Biochemist: The target is the ArnR1-like winged helix-turn-helix domain-containing protein from Candidatus Marsarchaeota group 2: MGVVGEEEGGAYLKFRVKRWCGGRMRDTVEVAAALVEACMKGEAAHSTLRRRVGLNHESFAVYVEACTAAGLIARTPNGRYSATQRGARFLELQRLREHHIREAETLTEALLHTLTGSGAGQPGGHWWGHADPEWR

The starting antibody Fv, with heavy (HC) and light (LC) chains each numbered sequentially, is: VH: QVQLQESGGGLVNLGGSMTLSCVASGFTFERSGMSWVRQTPEKTLELVAAISYQSLVIYYPDTLKGRVTISRDNAKKTLYLQMSSLNFEDTALYYCARSDSESFELAYWGQGTTVTVSS VL: DIELTQSPPSLPVSLGDQVSISCRSSQSVVDGDGDSLLHWYLQKPGQSPKLVIYKASNRASGVPDRFSGSGSGTDFTLKISRVAAEDLGLYFCSQSLQIPYTFGSGTKLEIK

Here is the predicted structure of the unmutated complex.
Amino acid sequence: MGVVGEEEGGAYLKFRVKRWCGGRMRDTVEVAAALVEACMKGEAAHSTLRRRVGLNHESFAVYVEACTAAGLIARTPNGRYSATQRGARFLELQRLREHHIREAETLTEALLHTLTGSGAGQPGGHWWGHADPEWR
Amino acid sequence: QVQLQESGGGLVNLGGSMTLSCVASGFTFERSGMSWVRQTPEKTLELVAAISYQSLVIYYPDTLKGRVTISRDNAKKTLYLQMSSLNFEDTALYYCARSDSESFELAYWGQGTTVTVSS
Amino acid sequence: DIELTQSPPSLPVSLGDQVSISCRSSQSVVDGDGDSLLHWYLQKPGQSPKLVIYKASNRASGVPDRFSGSGSGTDFTLKISRVAAEDLGLYFCSQSLQIPYTFGSGTKLEIK
Repeated sequence: MGVVGEEEGGAYLKFRVKRWCGGRMRDTVEVAAALVEACMKGEAAHSTLRRRVGLNHESFAVYVEACTAAGLIARTPNGRYSATQRGARFLELQRLREHHIREAETLTEALLHTLTGSGAGQPGGHWWGHADPEWR
Repeated sequence: QVQLQESGGGLVNLGGSMTLSCVASGFTFERSGMSWVRQTPEKTLELVAAISYQSLVIYYPDTLKGRVTISRDNAKKTLYLQMSSLNFEDTALYYCARSDSESFELAYWGQGTTVTVSS
Repeated sequence: DIELTQSPPSLPVSLGDQVSISCRSSQSVVDGDGDSLLHWYLQKPGQSPKLVIYKASNRASGVPDRFSGSGSGTDFTLKISRVAAEDLGLYFCSQSLQIPYTFGSGTKLEIK
């Protein structure tokens, strides 16, 4: 839980940063996208998909039914599941959403470092030199 | 008017490599899913690779994984296909094609560029 | 992968004939909205494929009304009511429901 399990007045921005970085459960969209991604590896049986996505039986059944009804995955005649083009578009949007969330978290860390310390303006500070491949 | 122009084909030795390009105009390229489809000498059509509009979802057939790479440069409105370890079965006419945003059919095709693998 | 079985593979005709081309999918191609994501292409000699029918029954822009598509689920038909010279060539069906895109083996429409 760390420092953040909680709450204290005046820490709103710290709490949001901590929320994005630790312990957060996946939301509905993230889980649905993970199910589509698991099907992108090829047709897969029900039990294989459950293990790939990391859900209990009850939650998995709900997500499989919902994703199938929404056309994000399709049940094949042999009882396996495959990804659909609609599912691929859904996965793209979720991955794009993830990129923007990570970019916002990086900027938030830089802003907080500036607010709390003088090191943020130095060239090559560790806050700016992390391992985003595009930043080599 | 939608236009797709492939280039980069030609003769290539067995085991060789090459890169195909497709320059697009007349539509919002950066919001369109794109694919490479090839037509064999027997006239069979098969998907070679597909890429989503921000390159975040990519598909390759299992038989081609590891030797083809699809990529795009949205600023240049250009789609690429890199192929390596070419064999005789890669001899084909290679098309780039644009997916429809709602029903995903490959609505627009270029004129194609021919790849011929020789020994 | 969804297999698409086209028949016949070759269709010799006289101009003015009415013809039908069949495409059967190994699985349903119906999406979550109830649309059949089965499409028809014509490849005229020396040209690239051009979309004729999308979503089973919708004519693409500029396609004459002598072309019609029908069917749903797994069995589909392309019909040409009066074959014209510009209709000759190789016809493919294709599905866009599942990854990857797949194509029928083709039907060659030619003068007998």

Structural biologist: Every structure here, and every gain, loss or lack of change, is computed rather than measured.

Biochemist: What does D to N at LC position 35 do?

Structural biologist: It is predicted to be advantageous and becomes the reference, the best design so far. This CDR-L1 substitution removes a negative charge, but neither residue holds a steady contact with the target, so the contacts leave the gain unexplained.

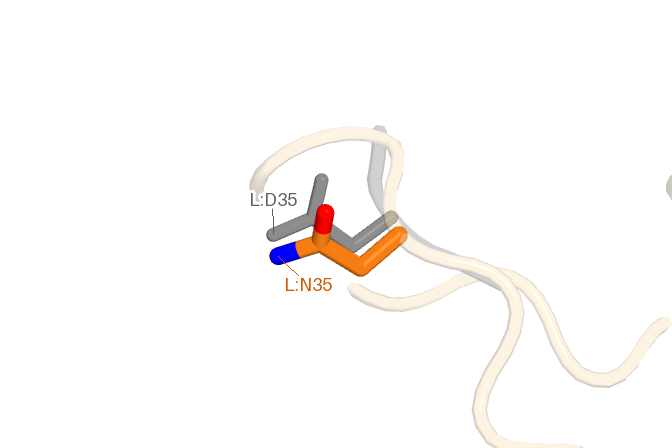
LC D to N at position 35, with the old side chain gray, the new one orange, and target residues, blue in these close-ups, too distant to appear. The close-ups each come from a single predicted structure, whose polar contacts are dashed; only those that persist from model to model count as bonds in the text.

Biochemist: And G to A at LC position 32?

Structural biologist: The variant is predicted to bind more tightly and becomes the reference. Glycine only grazes target R86, whereas alanine rests against target A70, and HC Y53 also reaches target L96. The methyl group may add nonpolar contact or steady CDR-L1.

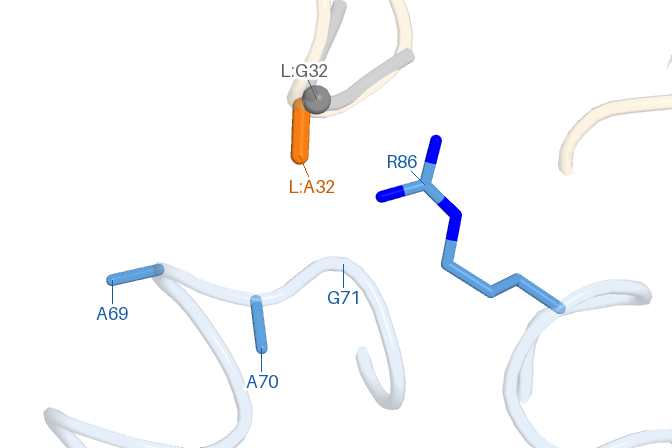
LC G to A at position 32, with target A69, A70, G71 and R86.

Biochemist: What about F to L at HC position 104 with S to T at LC position 96?

Structural biologist: The pair is predicted to be severely damaging and is dropped. In the reference, HC F104 in CDR-H3 lies against target Q85, R86 and R89, while LC S96 brushes Q85. The variant yields no reliable binding arrangement. Losing an aromatic face beside arginines could be costly, but neither substitution can be blamed alone.

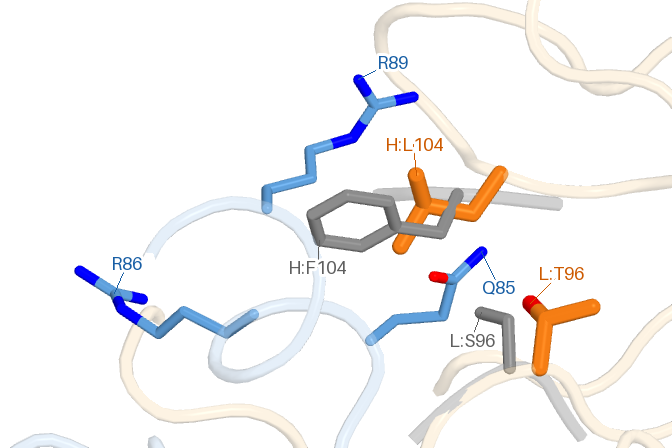
HC F to L at position 104 and LC S to T at position 96, with target Q85, R86 and R89.

Biochemist: How does L to F at LC position 97 fare?

Structural biologist: It is predicted to be tolerated, without displacing the reference. This CDR-L3 residue keeps its backbone hydrogen bond with target Q85, and the ring adds contact with target A74 and T84, while HC Y53 loses target L96. The backbone bond may matter more than the side chain.

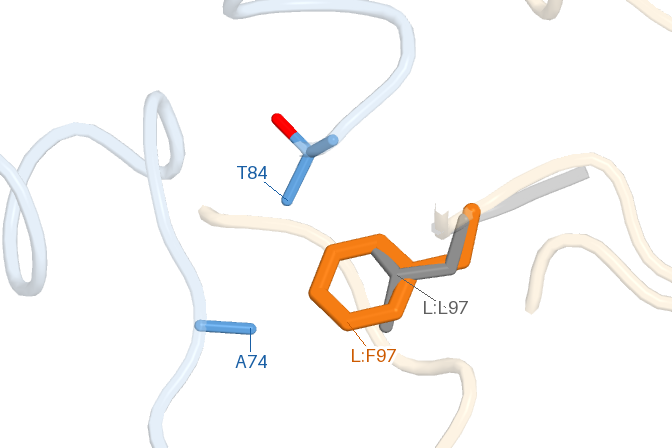
LC L to F at position 97, with target A74 and T84.

Biochemist: And V to L at HC position 57, in CDR-H2?

Structural biologist: This design is predicted to bind more weakly, so valine stays. Both residues sit against A88, L91 and E92 on a target helix, but HC Y53 loses its backbone hydrogen bond to E92, and LC A32 leaves target A70. The longer side chain probably shifts the fit.

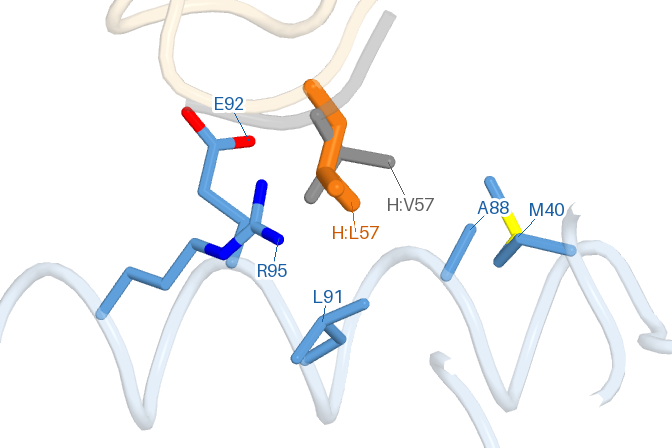
HC V to L at position 57, with target M40, A88, L91, E92 and R95.

Biochemist: What follows from S to I at HC position 55?

Structural biologist: It is predicted to bind far more weakly and is discarded. Either residue only skims target E92; HC Q54 gains contact with E92 and HC Y53 loses target L96. That hardly explains so large a drop, though a bulky, branched residue might strain CDR-H2.

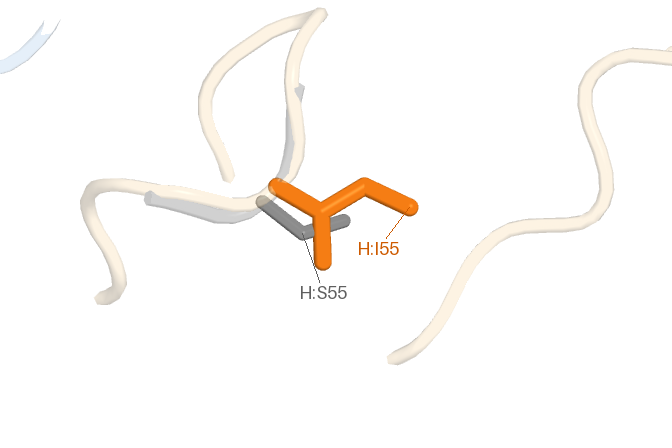
HC S to I at position 55, with no target residue near enough to draw.

Biochemist: What about Y to S at LC position 101?

Structural biologist: Predicted binding is about the same, and the reference stands. Tyrosine leans on target Q85, whereas serine hydrogen-bonds to it, perhaps compensating for the missing ring. Elsewhere, LC Q27 gains contact with target T76 and LC A32 loses target A70.

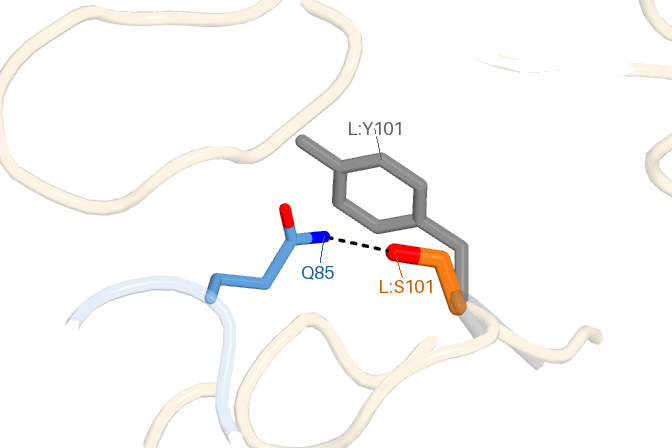
LC Y to S at position 101, with target Q85.

Biochemist: And V to T at HC position 57?

Structural biologist: Threonine is predicted to be strongly damaging and is not kept. It trades valine's snug contact with target A88, L91 and E92 for hydrogen bonds to E92. HC L56 gains a backbone bond to E92, but HC Y53 loses its own, along with target L96, and LC A32 loses target A70. Taken with leucine, this suggests the site needs both valine's shape and its nonpolar character.

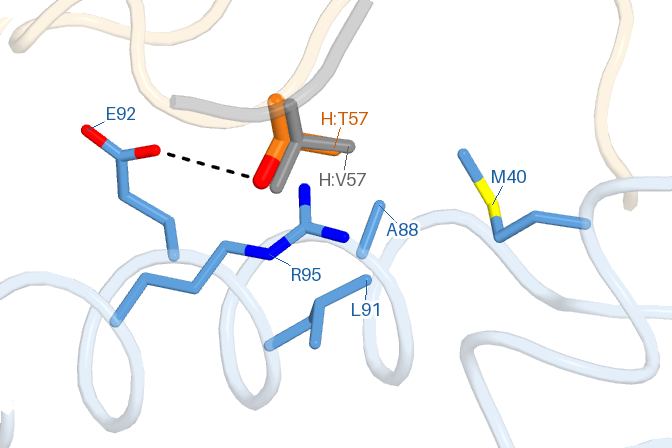
HC V to T at position 57, with target M40, A88, L91, E92 and R95.

Biochemist: What does Y to K at LC position 101 bring?

Structural biologist: It is predicted to be tolerated, with no gain, so tyrosine remains. Lysine lies against target Q85 as the ring does, presumably using its hydrocarbon stem.

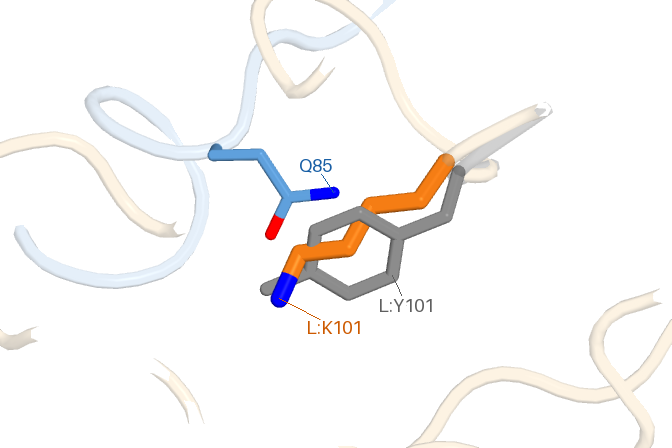
LC Y to K at position 101, with target Q85.

Biochemist: How about I to M at LC position 99, in CDR-L3?

Structural biologist: The variant is predicted to bind much more weakly and is set aside. Isoleucine nestles among target M40, A83, T84 and Q85, with a backbone hydrogen bond to A83. Methionine keeps only the Q85 contact. LC S96 and Y101 gain hydrogen bonds to Q85, while LC A32 and Q98 lose target A70 and A74, respectively. A long, unbranched side chain seems a poor fit here.

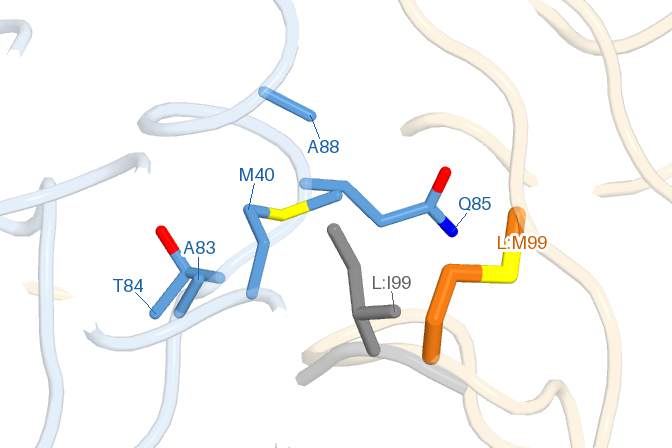
LC I to M at position 99, with target M40, A83, T84, Q85 and A88.

Biochemist: And Q to L at LC position 98?

Structural biologist: Leucine is predicted to be advantageous, giving a new reference. Glutamine touches target A74 and hydrogen-bonds to target S82. Leucine instead lies over S82 and T84 on the target strand and makes a backbone hydrogen bond to target Q85. LC Q27 gains target T76, while LC A32 loses its firm contact with target A70. Covering the strand may be worth more than the original polar bond.

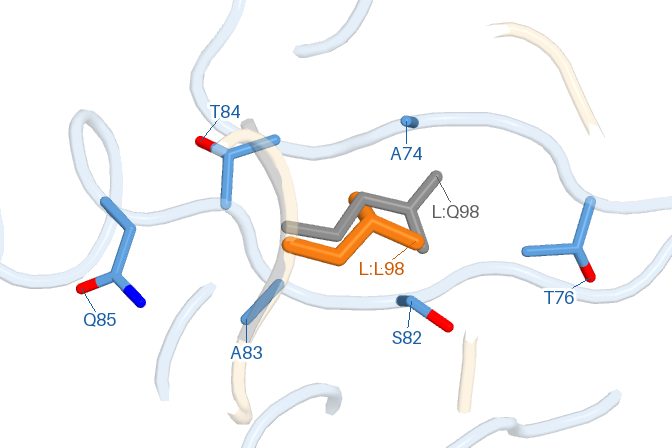
LC Q to L at position 98, with target A74, T76, S82, A83, T84 and Q85.

Biochemist: What happens with Y to M at LC position 101?

Structural biologist: Little changes in predicted binding, and the reference is retained. Methionine makes only glancing contact with target Q85, and LC L98 loses its backbone bond to that residue. Evidently neither the ring's contact nor that bond is essential.

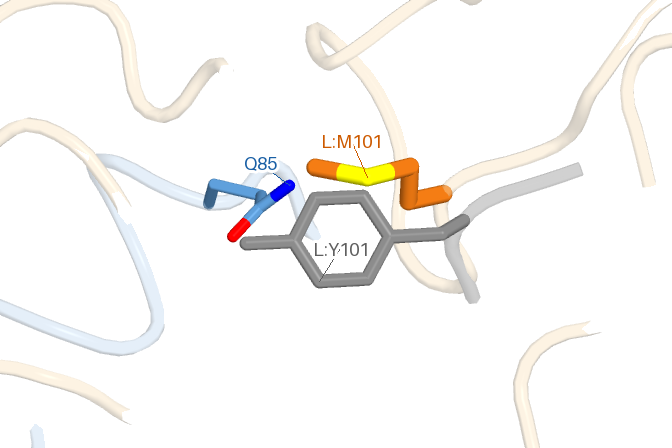
LC Y to M at position 101, with target Q85.

Biochemist: And A back to G at LC position 32?

Structural biologist: The reversal is predicted to bind more weakly, so alanine stays. In this reference, alanine only brushes target A69, A70, G71 and R86; glycine brushes just A69 and R86. With such faint contacts, alanine's benefit may come partly from restricting the loop's flexibility.

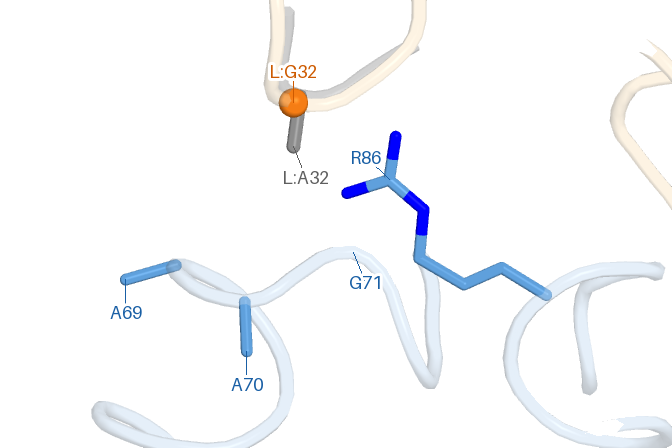
LC A to G at position 32, with target A69, A70, G71 and R86.

Biochemist: What about S to G at HC position 52 with I to V at LC position 99?

Structural biologist: Together they are predicted to bind more tightly, and both enter the reference. Glycine gives up serine's hydrogen bond and close contact with target E92. Valine keeps target M40, Q85 and the backbone bond to A83, and sits against A83 rather than T84. Like isoleucine, it branches near the backbone, which may suit this site, but neither substitution can be credited separately.

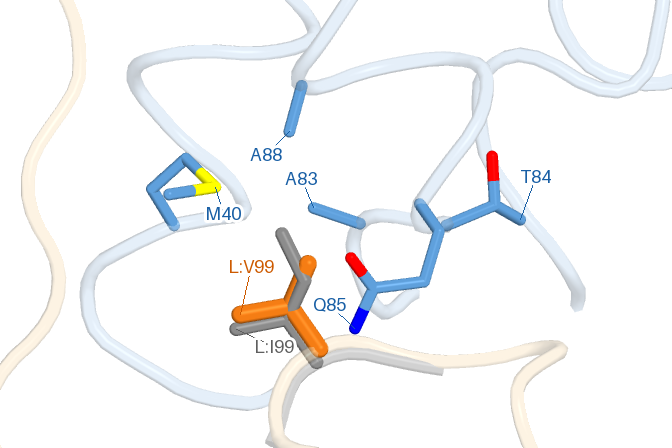
LC I to V at position 99, with target M40, A83, T84, Q85 and A88.

Biochemist: How does Y to F at HC position 53 turn out?

Structural biologist: It is predicted to be tolerated but is not carried forward. Phenylalanine preserves the backbone hydrogen bond to target E92 and the contacts with E92 and L93, adding target L96. The hydroxyl appears dispensable.

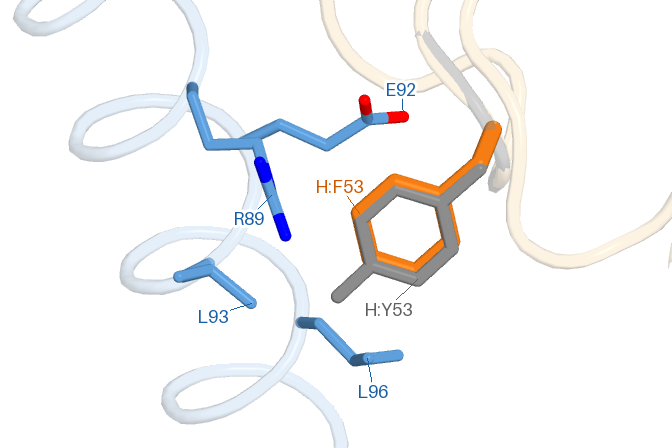
HC Y to F at position 53, with target R89, E92, L93 and L96.

Biochemist: And S to P at HC position 101 with L to F at LC position 97?

Structural biologist: The combination is predicted to be neutral, leaving the reference in place. Serine grazes target R89, whereas proline's backbone accepts a hydrogen bond from it. Phenylalanine again adds target A74 and T84 while keeping the backbone bond with Q85. The extra contacts bring no clear benefit.

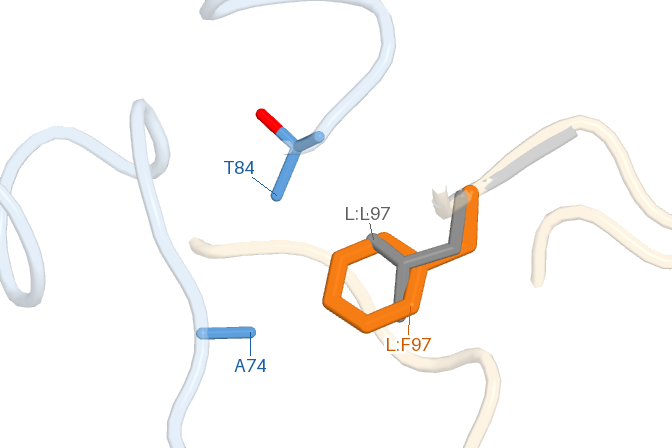
LC L to F at position 97, with target A74 and T84.

Biochemist: Which design is best overall?

Structural biologist: The one with glycine at HC 52 and alanine, asparagine, leucine and valine at LC 32, 35, 98 and 99. It is predicted to bind far more tightly than the start, with a confidently modelled interface: VH: QVQLQESGGGLVNLGGSMTLSCVASGFTFERSGMSWVRQTPEKTLELVAAIGYQSLVIYYPDTLKGRVTISRDNAKKTLYLQMSSLNFEDTALYYCARSDSESFELAYWGQGTTVTVSS VL: DIELTQSPPSLPVSLGDQVSISCRSSQSVVDADGNSLLHWYLQKPGQSPKLVIYKASNRASGVPDRFSGSGSGTDFTLKISRVAAEDLGLYFCSQSLLVPYTFGSGTKLEIK

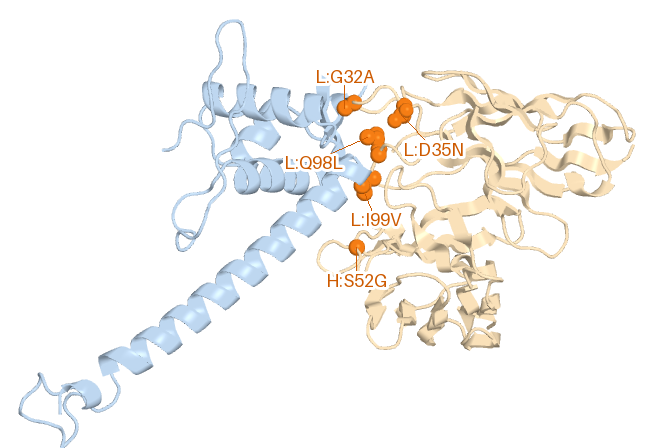
The final complex, with the target pale blue, the binder pale orange and side chains differing from the start as orange spheres.

Biochemist: So what does this target want from a binder?

Structural biologist: The predictions favor gripping the helix from target Q85 to L96 and the adjoining strand. The backbone of HC 53 to 56 hydrogen-bonds to target E92, with an aromatic ring at HC 53, serine at 55, leucine at 56 and valine at 57. HC F104 covers target Q85, R86 and R89, while LC D31 and D33 form salt bridges with R86; those aspartates are never varied.

On the strand side, the predictions favor leucine at LC 98, a compact, branched hydrophobic residue at LC 99, and backbone bonds to target A83 and Q85. They also prefer alanine at LC 32 and asparagine at LC 35, while LC 101 is permissive. They argue against leucine or threonine at HC 57, isoleucine at HC 55, methionine at LC 99, and pairing HC L104 with LC T96. Extra hydrogen bonds do not appear to make up for a poor nonpolar fit.